# Fitting a minibinder to an aromatic surface with polar edges

How does a small protein cover a cluster of aromatic rings while satisfying the polar groups beside them? Our target, a nuclear transport factor 2 family protein from Bacteroidota, offers tryptophans and phenylalanines alongside glutamates and backbone groups that need hydrogen bonds once water is displaced.

The target sequence: MNKILFLLLSISFVSQLQAQTSDAEMINTTLDDWHKAAAEADFNAYFNLMTNDAVFIGTDAAEVWNKSEFMTFSKPYFEQGKAWNFTSIDRNLYIDPSGSLAWFDELLNTWMQLCRGSGVLKKENGEWKIAHYVLSLTIPNDEIQPVIELKKEKDSIFSSSLLKH

The starting minibinder, 73 residues long: MMLAAFGPMTKEEHARAAASFFERMSEISSEGPVSEQLLRAARYYLELYEGGEDDPAAAKAVEVLREFLRQNR

Predicted starting complex, target first:
């Protein structure tokens, strides 16, 4: 391989690594600022970090909301000056080679104890925004049976509702 | 409801939150269609609260949910 070609390939490789590092920092900032906006009850900052087509999925099986529905749900809590205060304590990011799509998982400290957040971000006009977020409780494997007993009646009602339609 | 995000929620508190949310959604839905997921949630919550209307919060939630579903048939 001639020296000019090797140099050009080396420069391209370094530029791709720098872009991935910068994107990872931006995604972490978006997610941290989003949690901070909820903790500070900053409605506009919170929802400006979500794409227009974003979906939020809560811990209740019935909670699958588009952005408009989620804004309607959450607005009274933001207006009370405190929405919720979740803190990320572990996060893993995965950035698509296109550089325009990413997914992640995180563990959160919450009043419900350890929860998992997971979802998707899109890069729009140079900004990373949340397109999908799922919030779930975590359950230790050896505690599953009592959890089943607590939830099975409501789960049956909900799942039956899905089958009838 | 993400009301669990603030702390534990009693059945009465959940019914009040559902009534408040679907009342507000009824005001907005006159301006366009609602999601199928929201309609599913409304039908499920209605089933949860029907039969418990001795509790005023459940009674209010049932009233609001029935009106929401009627408007979005």
């Amino acid at each position: 391989m001639n020296k000019i070609l090797f140099l050009l390939l080396s420069i391209s490789f370094v530029s791709q690594l720098q872009a991935q590092t910068s994107d990872a920092e931006m995604i972490n900032t978006t997610l941290d600022d989003w949690h901070k906006a909820a903790a500070e009850a900053d409605f506009n900052a919170y929802f400006n970090l979500m794409t227009n087509d974003a979906v939020f999925i809560g811990t209740d099986a019935a909670e699958v909301w588009n952005k408009s529905e989620f804004m309607t749900f959450s607005k009274p809590y933001f207006e009370q000056g405190k929405a919720w205060n979740f803190t990320s304590i572990d996060r893993n990011l995965y950035i698509d080679p296109s550089g325009s799509l990413a997914w992640f998982d995180e563990l959160l400290n919450t009043w419900m104890q350890l929860c998992r957040g997971s979802g998707v971000l899109k890069k729009e006009n140079g900004e990373w925004k949340i397109a999908h977020y799922v919030l779930s409780l975590t359950i230790p494997n050896d505690e599953i049976q009592p959890v089943i007993e607590l939830k099975k009646e409501k789960d049956s009602i909900f799942s039956s509702s899905l089958l009838k339609h | 409801m993400m009301l669990a995000a603030f702390g534990p929620m009693t059945k009465e508190e959940h019914a009040r939150a559902a009534a408040s949310f679907f009342e507000r959604m009824s005001e907005i839905s006159s301006e366009g269609p609602v999601s199928e997921q929201l309609l599913r949630a409304a039908r499920y919550y209605l089933e949860l609260y029907e039969g418990g209307e001795d509790d005023p919060a459940a009674a209010k939630a049932v009233e609001v949910l029935r009106e929401f579903l009627r408007q979005n048939r």

The binder meets the target with an N-terminal loop, two helices and the loop connecting them. Every structure here is computed, and every binding outcome is inferred from those models without measurement. Each variant is compared with the parent, the best design so far, and only a predicted gain carries its substitutions forward.

## The N-terminal loop and helix 2

What does L3->F + G7->E + P8->G + E47->A do? The prediction is essentially unchanged, so the parent stays. In the binder's loop, F3 leaves target F73 for a cluster including target F56, W84 and F86, while E7 replaces P8 against target W111. Binder M2 and A5 lose target F86, and A47 in helix 2 only grazes target I157, so new and lost contacts may cancel.

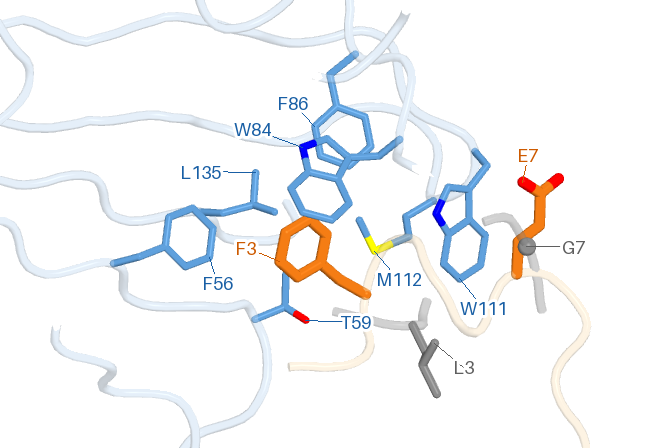
L3->F and G7->E near target F56, W84, F86 and W111, with the parent overlaid on the new pose (old side chains gray, new ones orange, target residues blue). Dashes in these pictures mark polar contacts in a single prediction; the description keeps to bonds found in a majority of the models.

How does A5->L + A41->Q + Y44->D + L48->F fare? It gives a large predicted loss, with no reliable placement of the binder. In the parent, A5 sits against target W84 and F86, and Y44 in helix 2 covers target A62, I157 and F158. Crowding the first site or putting charge into the second could be responsible.

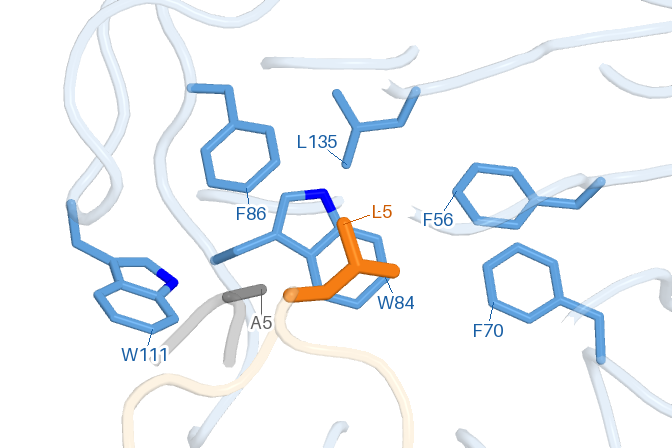
A5->L among target F56, W84, F86 and W111.

What about F6->H + I28->L + R43->K + Y44->V? The result is a predicted loss. Binder H6 gains a hydrogen bond to the backbone of target K82 but gives up target W84. In helix 2, K43 reaches target H165, while V44 keeps only target F158. Reduced nonpolar coverage is a plausible cause.

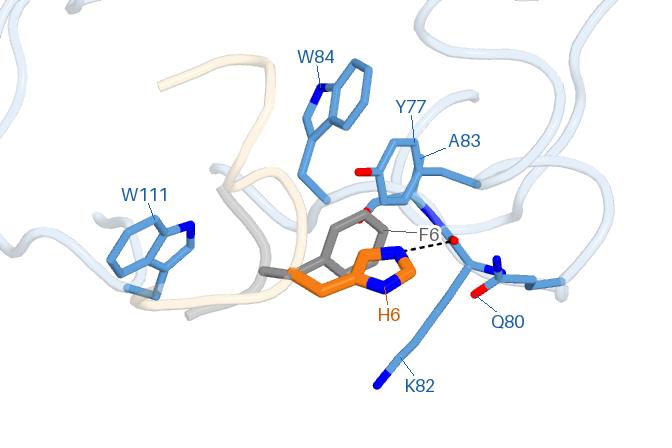
F6->H beside target Y77, K82, A83 and W84.

Where does M1->G + R24->M + L38->N + L48->Y lead? To a predicted loss. Glycine removes the binder's M1 side chain from target W65 and F73, and M24 in helix 1 lacks arginine's hydrogen bond to the backbone of target T72. New hydrogen bonds from binder N38 to target V64, W65 and E69 apparently do not compensate.

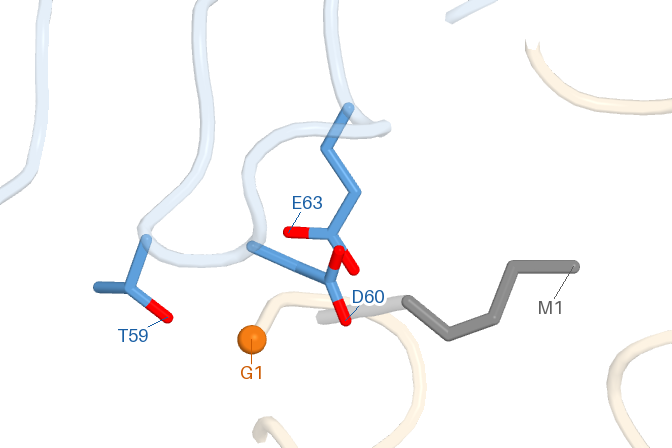
M1->G near target T59, D60 and E63, with the parent overlaid on the new pose.

What happens with M2->F + A5->T + Q37->L + R43->Y? A loss is predicted. Binder F2 takes over target W65 and F73 from M1, which shifts toward target T59 and F86. Binder A4 also loses its backbone hydrogen bond to target W111, suggesting that the rearranged loop fits less well.

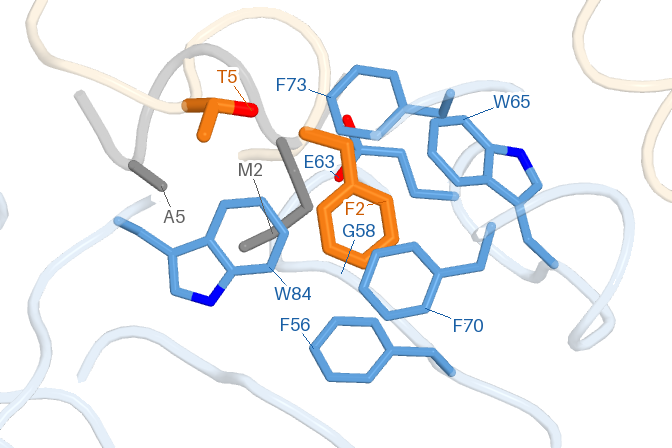
M2->F and A5->T with target F56, W65, F73 and W84.

How does A5->L + F6->W + Y44->F + Y45->H compare? The predicted loss is large, and the binder's position becomes uncertain. Two loop residues that lay against target W84 grow, while both helix 2 tyrosines beside target A62 change. The loop may be overfilled, though nothing isolates that effect.

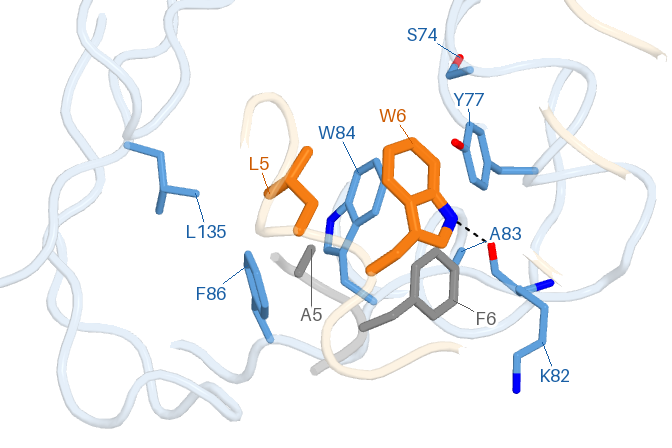
F6->W and A5->L near target Y77, W84 and F86.

## The loops and the helical face

What comes of M2->F + A5->Y + F6->Y + M25->R? This variant brings a predicted loss. Binder Y5 gives up target F86 and the backbone hydrogen bond to target W111, and Y6 slips off target A83 and W84. In helix 1, R25 loses most of methionine's contact with target E69 and T72. Extra rings do not guarantee a closer fit to an aromatic surface.

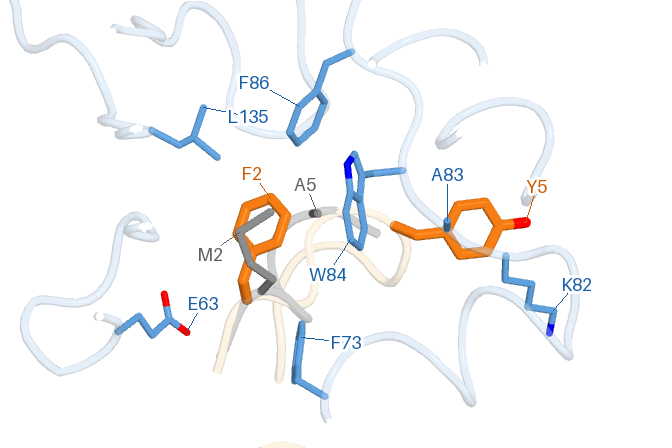
M2->F and A5->Y with target E63, F73, A83 and W84.

And P8->F + M25->Y + S35->A + A41->S? A large loss is predicted, with no dependable model of the complex. Alanine cannot make the side-chain hydrogen bond that S35, in the binder's connecting loop, offered target E69. That may matter, as may the added bulk facing target W111 and T72.

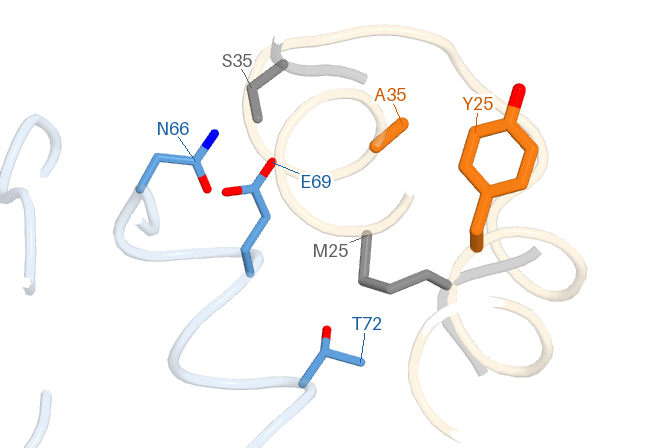
M25->Y and S35->A overlaid on the parent's pose, near target N66, E69 and T72.

What is the effect of F6->Y + I28->T + L38->R + A41->I? It is a large predicted loss. Binder Y6 and I41 keep their predecessors' partners, and R38 forms a salt bridge with target E69. However, binder S35 loses its hydrogen bond to that glutamate, and T28 only brushes target T72. The new charge pair may come at the expense of a more useful arrangement.

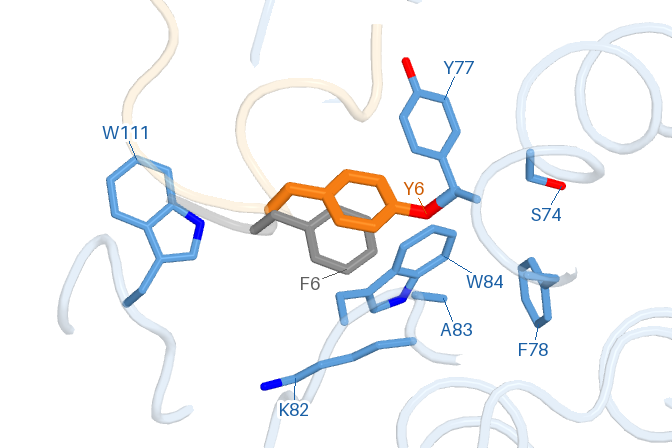
F6->Y beside target Y77, K82, A83 and W84.

How about G7->V + F21->I + R40->I + Y44->M? The models show a large predicted loss and cannot place the binder reliably. The substitutions remove the rings that faced target F73 and F158, and restrict a flexible loop glycine. Any of these could contribute.

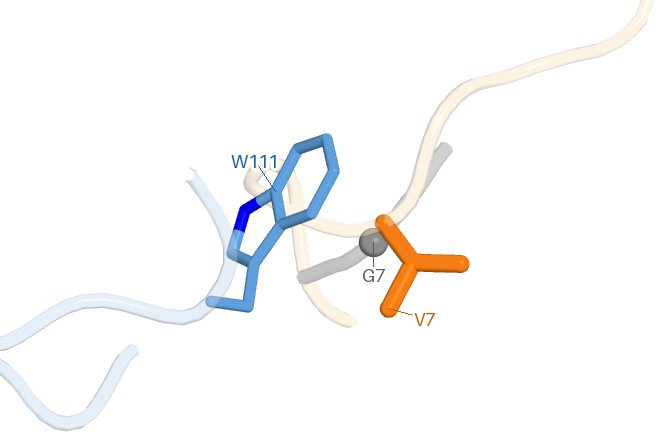
G7->V overlaid on the parent's pose, beside target W111.

What follows from L3->F + F6->L + T10->S + Q37->R? A predicted gain, making this variant the parent. Binder F3 spreads across target residues including F56, W65, F73 and L135, and takes over M2's backbone hydrogen bond to target E63. The smaller L6 adds target F73, while R37 stays on target V64 and S10 has no lasting contact. Since L3->F also appeared in the neutral variant, its value may depend on its neighbors.

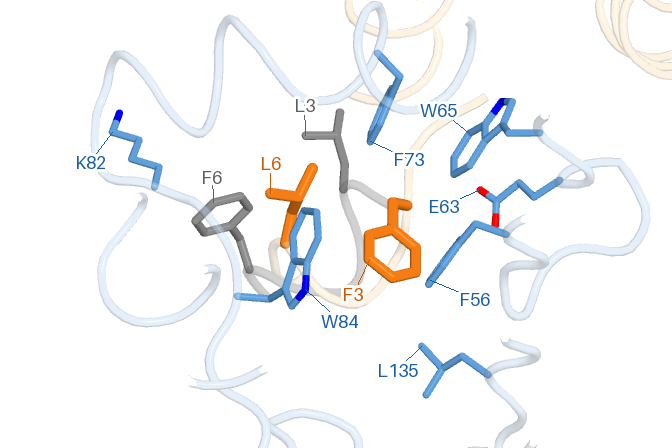
F6->L and L3->F among target F56, W65, F73, W84 and L135.

## Around target W65 and E69

What does A17->V + F21->Y + V34->P + R40->N change? It yields a predicted gain and is carried forward. In helix 1, Y21 keeps its ring against target T72 and F73 while adding hydrogen bonds to target W65 and the backbone of target E69. The other substituted positions change their contacts little, so the new hydroxyl is a plausible contributor, though it is not tested alone.

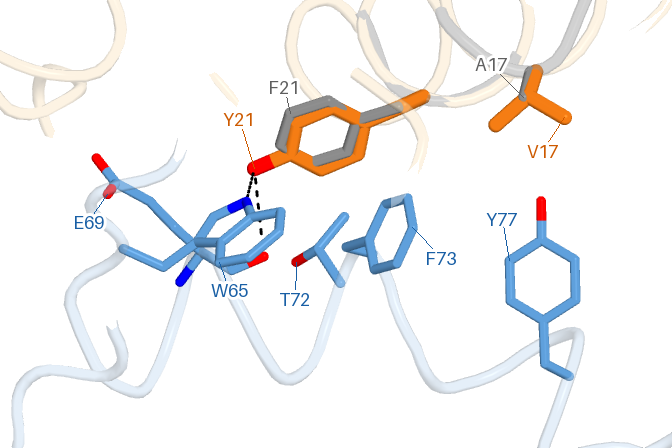
F21->Y and A17->V with target W65, E69, T72, F73 and Y77.

How does M1->L + P34->N + R37->L + L38->N turn out? The outcome is a large predicted loss. Binder L1 enters the aromatic cluster, but F3 loses target F73, A5 loses target F86 and L6 loses target W84. One residue seems to advance at the loop's expense, and a hydrogen bond from binder N38 to target E69 does not rescue the variant.

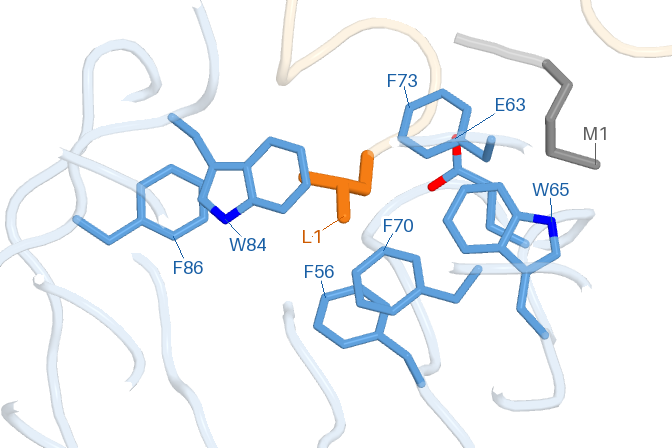
M1->L among target F56, W65, F73 and W84, with the parent overlaid on the new pose.

What about G7->F + Y21->N + S35->I + R43->L? Here the predicted loss is large, and no trustworthy complex emerges. Binder Y21 and S35 both hydrogen-bonded to target E69, so replacing them together may undo the polar attachment on this side.

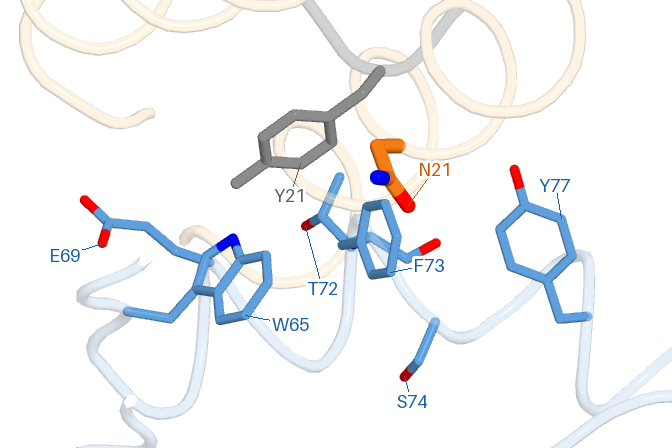
Y21->N overlaid on the parent's pose, near target W65, E69, T72 and F73.

Where does F3->Y + A5->E + Y21->L + E47->F land? Far behind the parent, a large predicted loss. Binder Y3 leaves the cluster for target Y77 and W111, and E5 abandons target W84 and F86, perhaps because burying polar groups there is costly. Binder L21 lacks tyrosine's hydrogen bonds, and F47 forfeits a salt bridge to target K164.

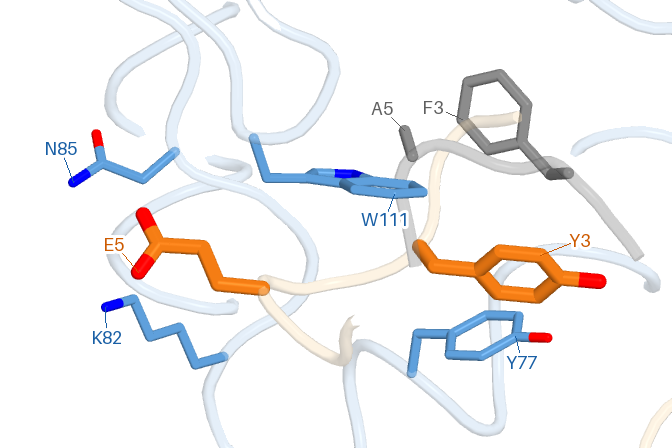
F3->Y and A5->E near target Y77 and W111, with the parent overlaid on the new pose.

## The aromatic cluster and its rim

What happens with M2->G + K11->E + R37->H + L38->V? A gain is predicted, and this variant becomes the parent. Binder M2 was by now making only faint contact, and with glycine beside it, M1 reaches target W34. Binder H37 and V38 keep target V64 and E69, respectively, while E11 skims target K154. A more flexible loop may settle better, but no single substitution can take the credit.

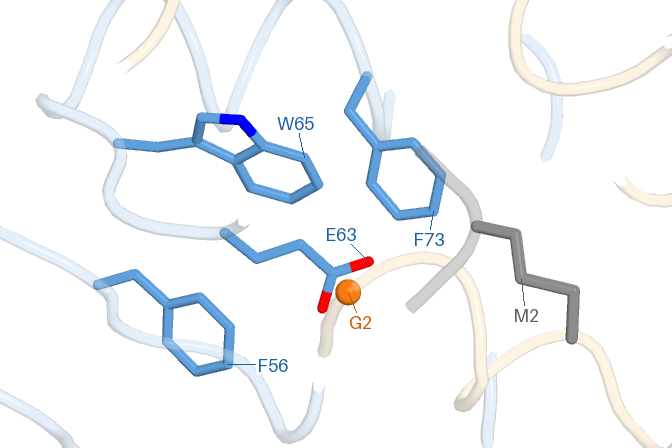
M2->G near target F56, E63, W65 and F73, with the parent overlaid on the new pose.

How does A4->N + A5->V + H37->V + Y45->A fare? It produces a large predicted loss. Binder N4 adds a hydrogen bond to target T59 and V5 reaches target F86, yet M1 loses target W34, F56 and W84. In helix 2, A45 no longer holds target A62. The local additions appear to cost more elsewhere.

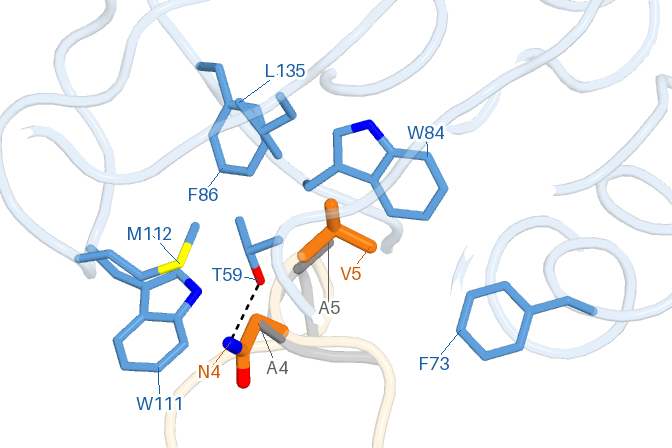
A5->V and A4->N with target T59, W84, F86, W111 and M112.

And what of A4->V + Y21->D + I28->G + S35->R? The prediction is a large loss, with the binding arrangement unresolved. The binder sheds side chains that covered target T72, and D21 could put negative charge near target E69 just as the S35 hydroxyl disappears. Glycine may also weaken helix 1.

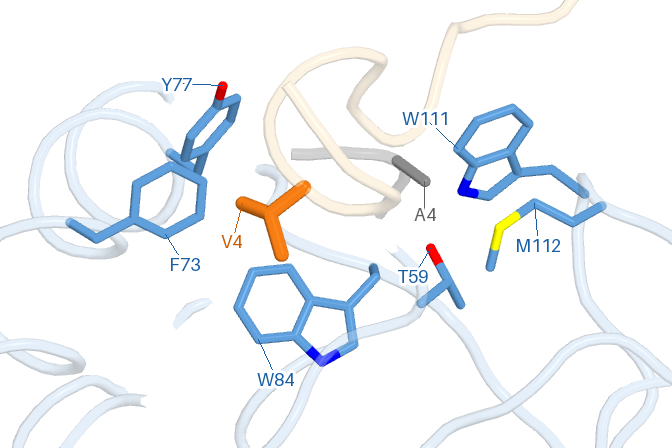
A4->V near target T59, W84, W111 and M112.

## What this target wants from a binder

The best design overall comes from M2->G + K11->E + R37->H + L38->V, added to L3->F + F6->L + T10->S + Q37->R and A17->V + F21->Y + V34->P + R40->N. It shows a large predicted gain over the start, with a confidently modelled interface.

Its sequence: MGFAALGPMSEEEHARVAASYFERMSEISSEGPPSEHVLNAARYYLELYEGGEDDPAAAKAVEVLREFLRQNR

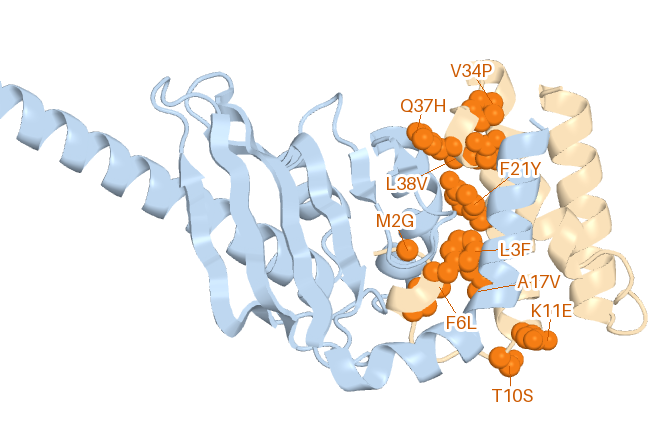
The whole final complex, with the target pale blue, the binder pale orange and side chains that differ from the start as orange spheres.

Because substitutions came in groups, preferences at single positions are inferences. The predictions favor a binder loop that mixes nonpolar anchors with small residues. M1 lies among target W34, F56, W84, F86 and L135, F3 meets target W65 and F73, and L6 meets target F73 and Y77. Between them sit G2, A4 and A5, and the loop's backbone hydrogen-bonds to target E63 and W111. Every variant that enlarges binder A4 or A5 gives a predicted loss.

Beside the cluster, the models favor tyrosine at binder position 21, supplying both a ring and hydrogen bonds, and serine at 35, facing target E69. Binder R24, M25 and I28 cover target T72. Helix 2 does best with a nonpolar residue at 38, a small A41, and tyrosines at 44 and 45 over target A62, with Y44 extending to target I157 and F158. Binder E47 pairs with target K164, while position 37 keeps its contact with varied side chains.

The predictions argue against crowding the loop, putting charge into the aromatic cluster, stripping the rings from binder positions 21, 44 and 45, or giving up the S35 hydrogen bond. Above all, they favor judging each new contact together with whatever it displaces.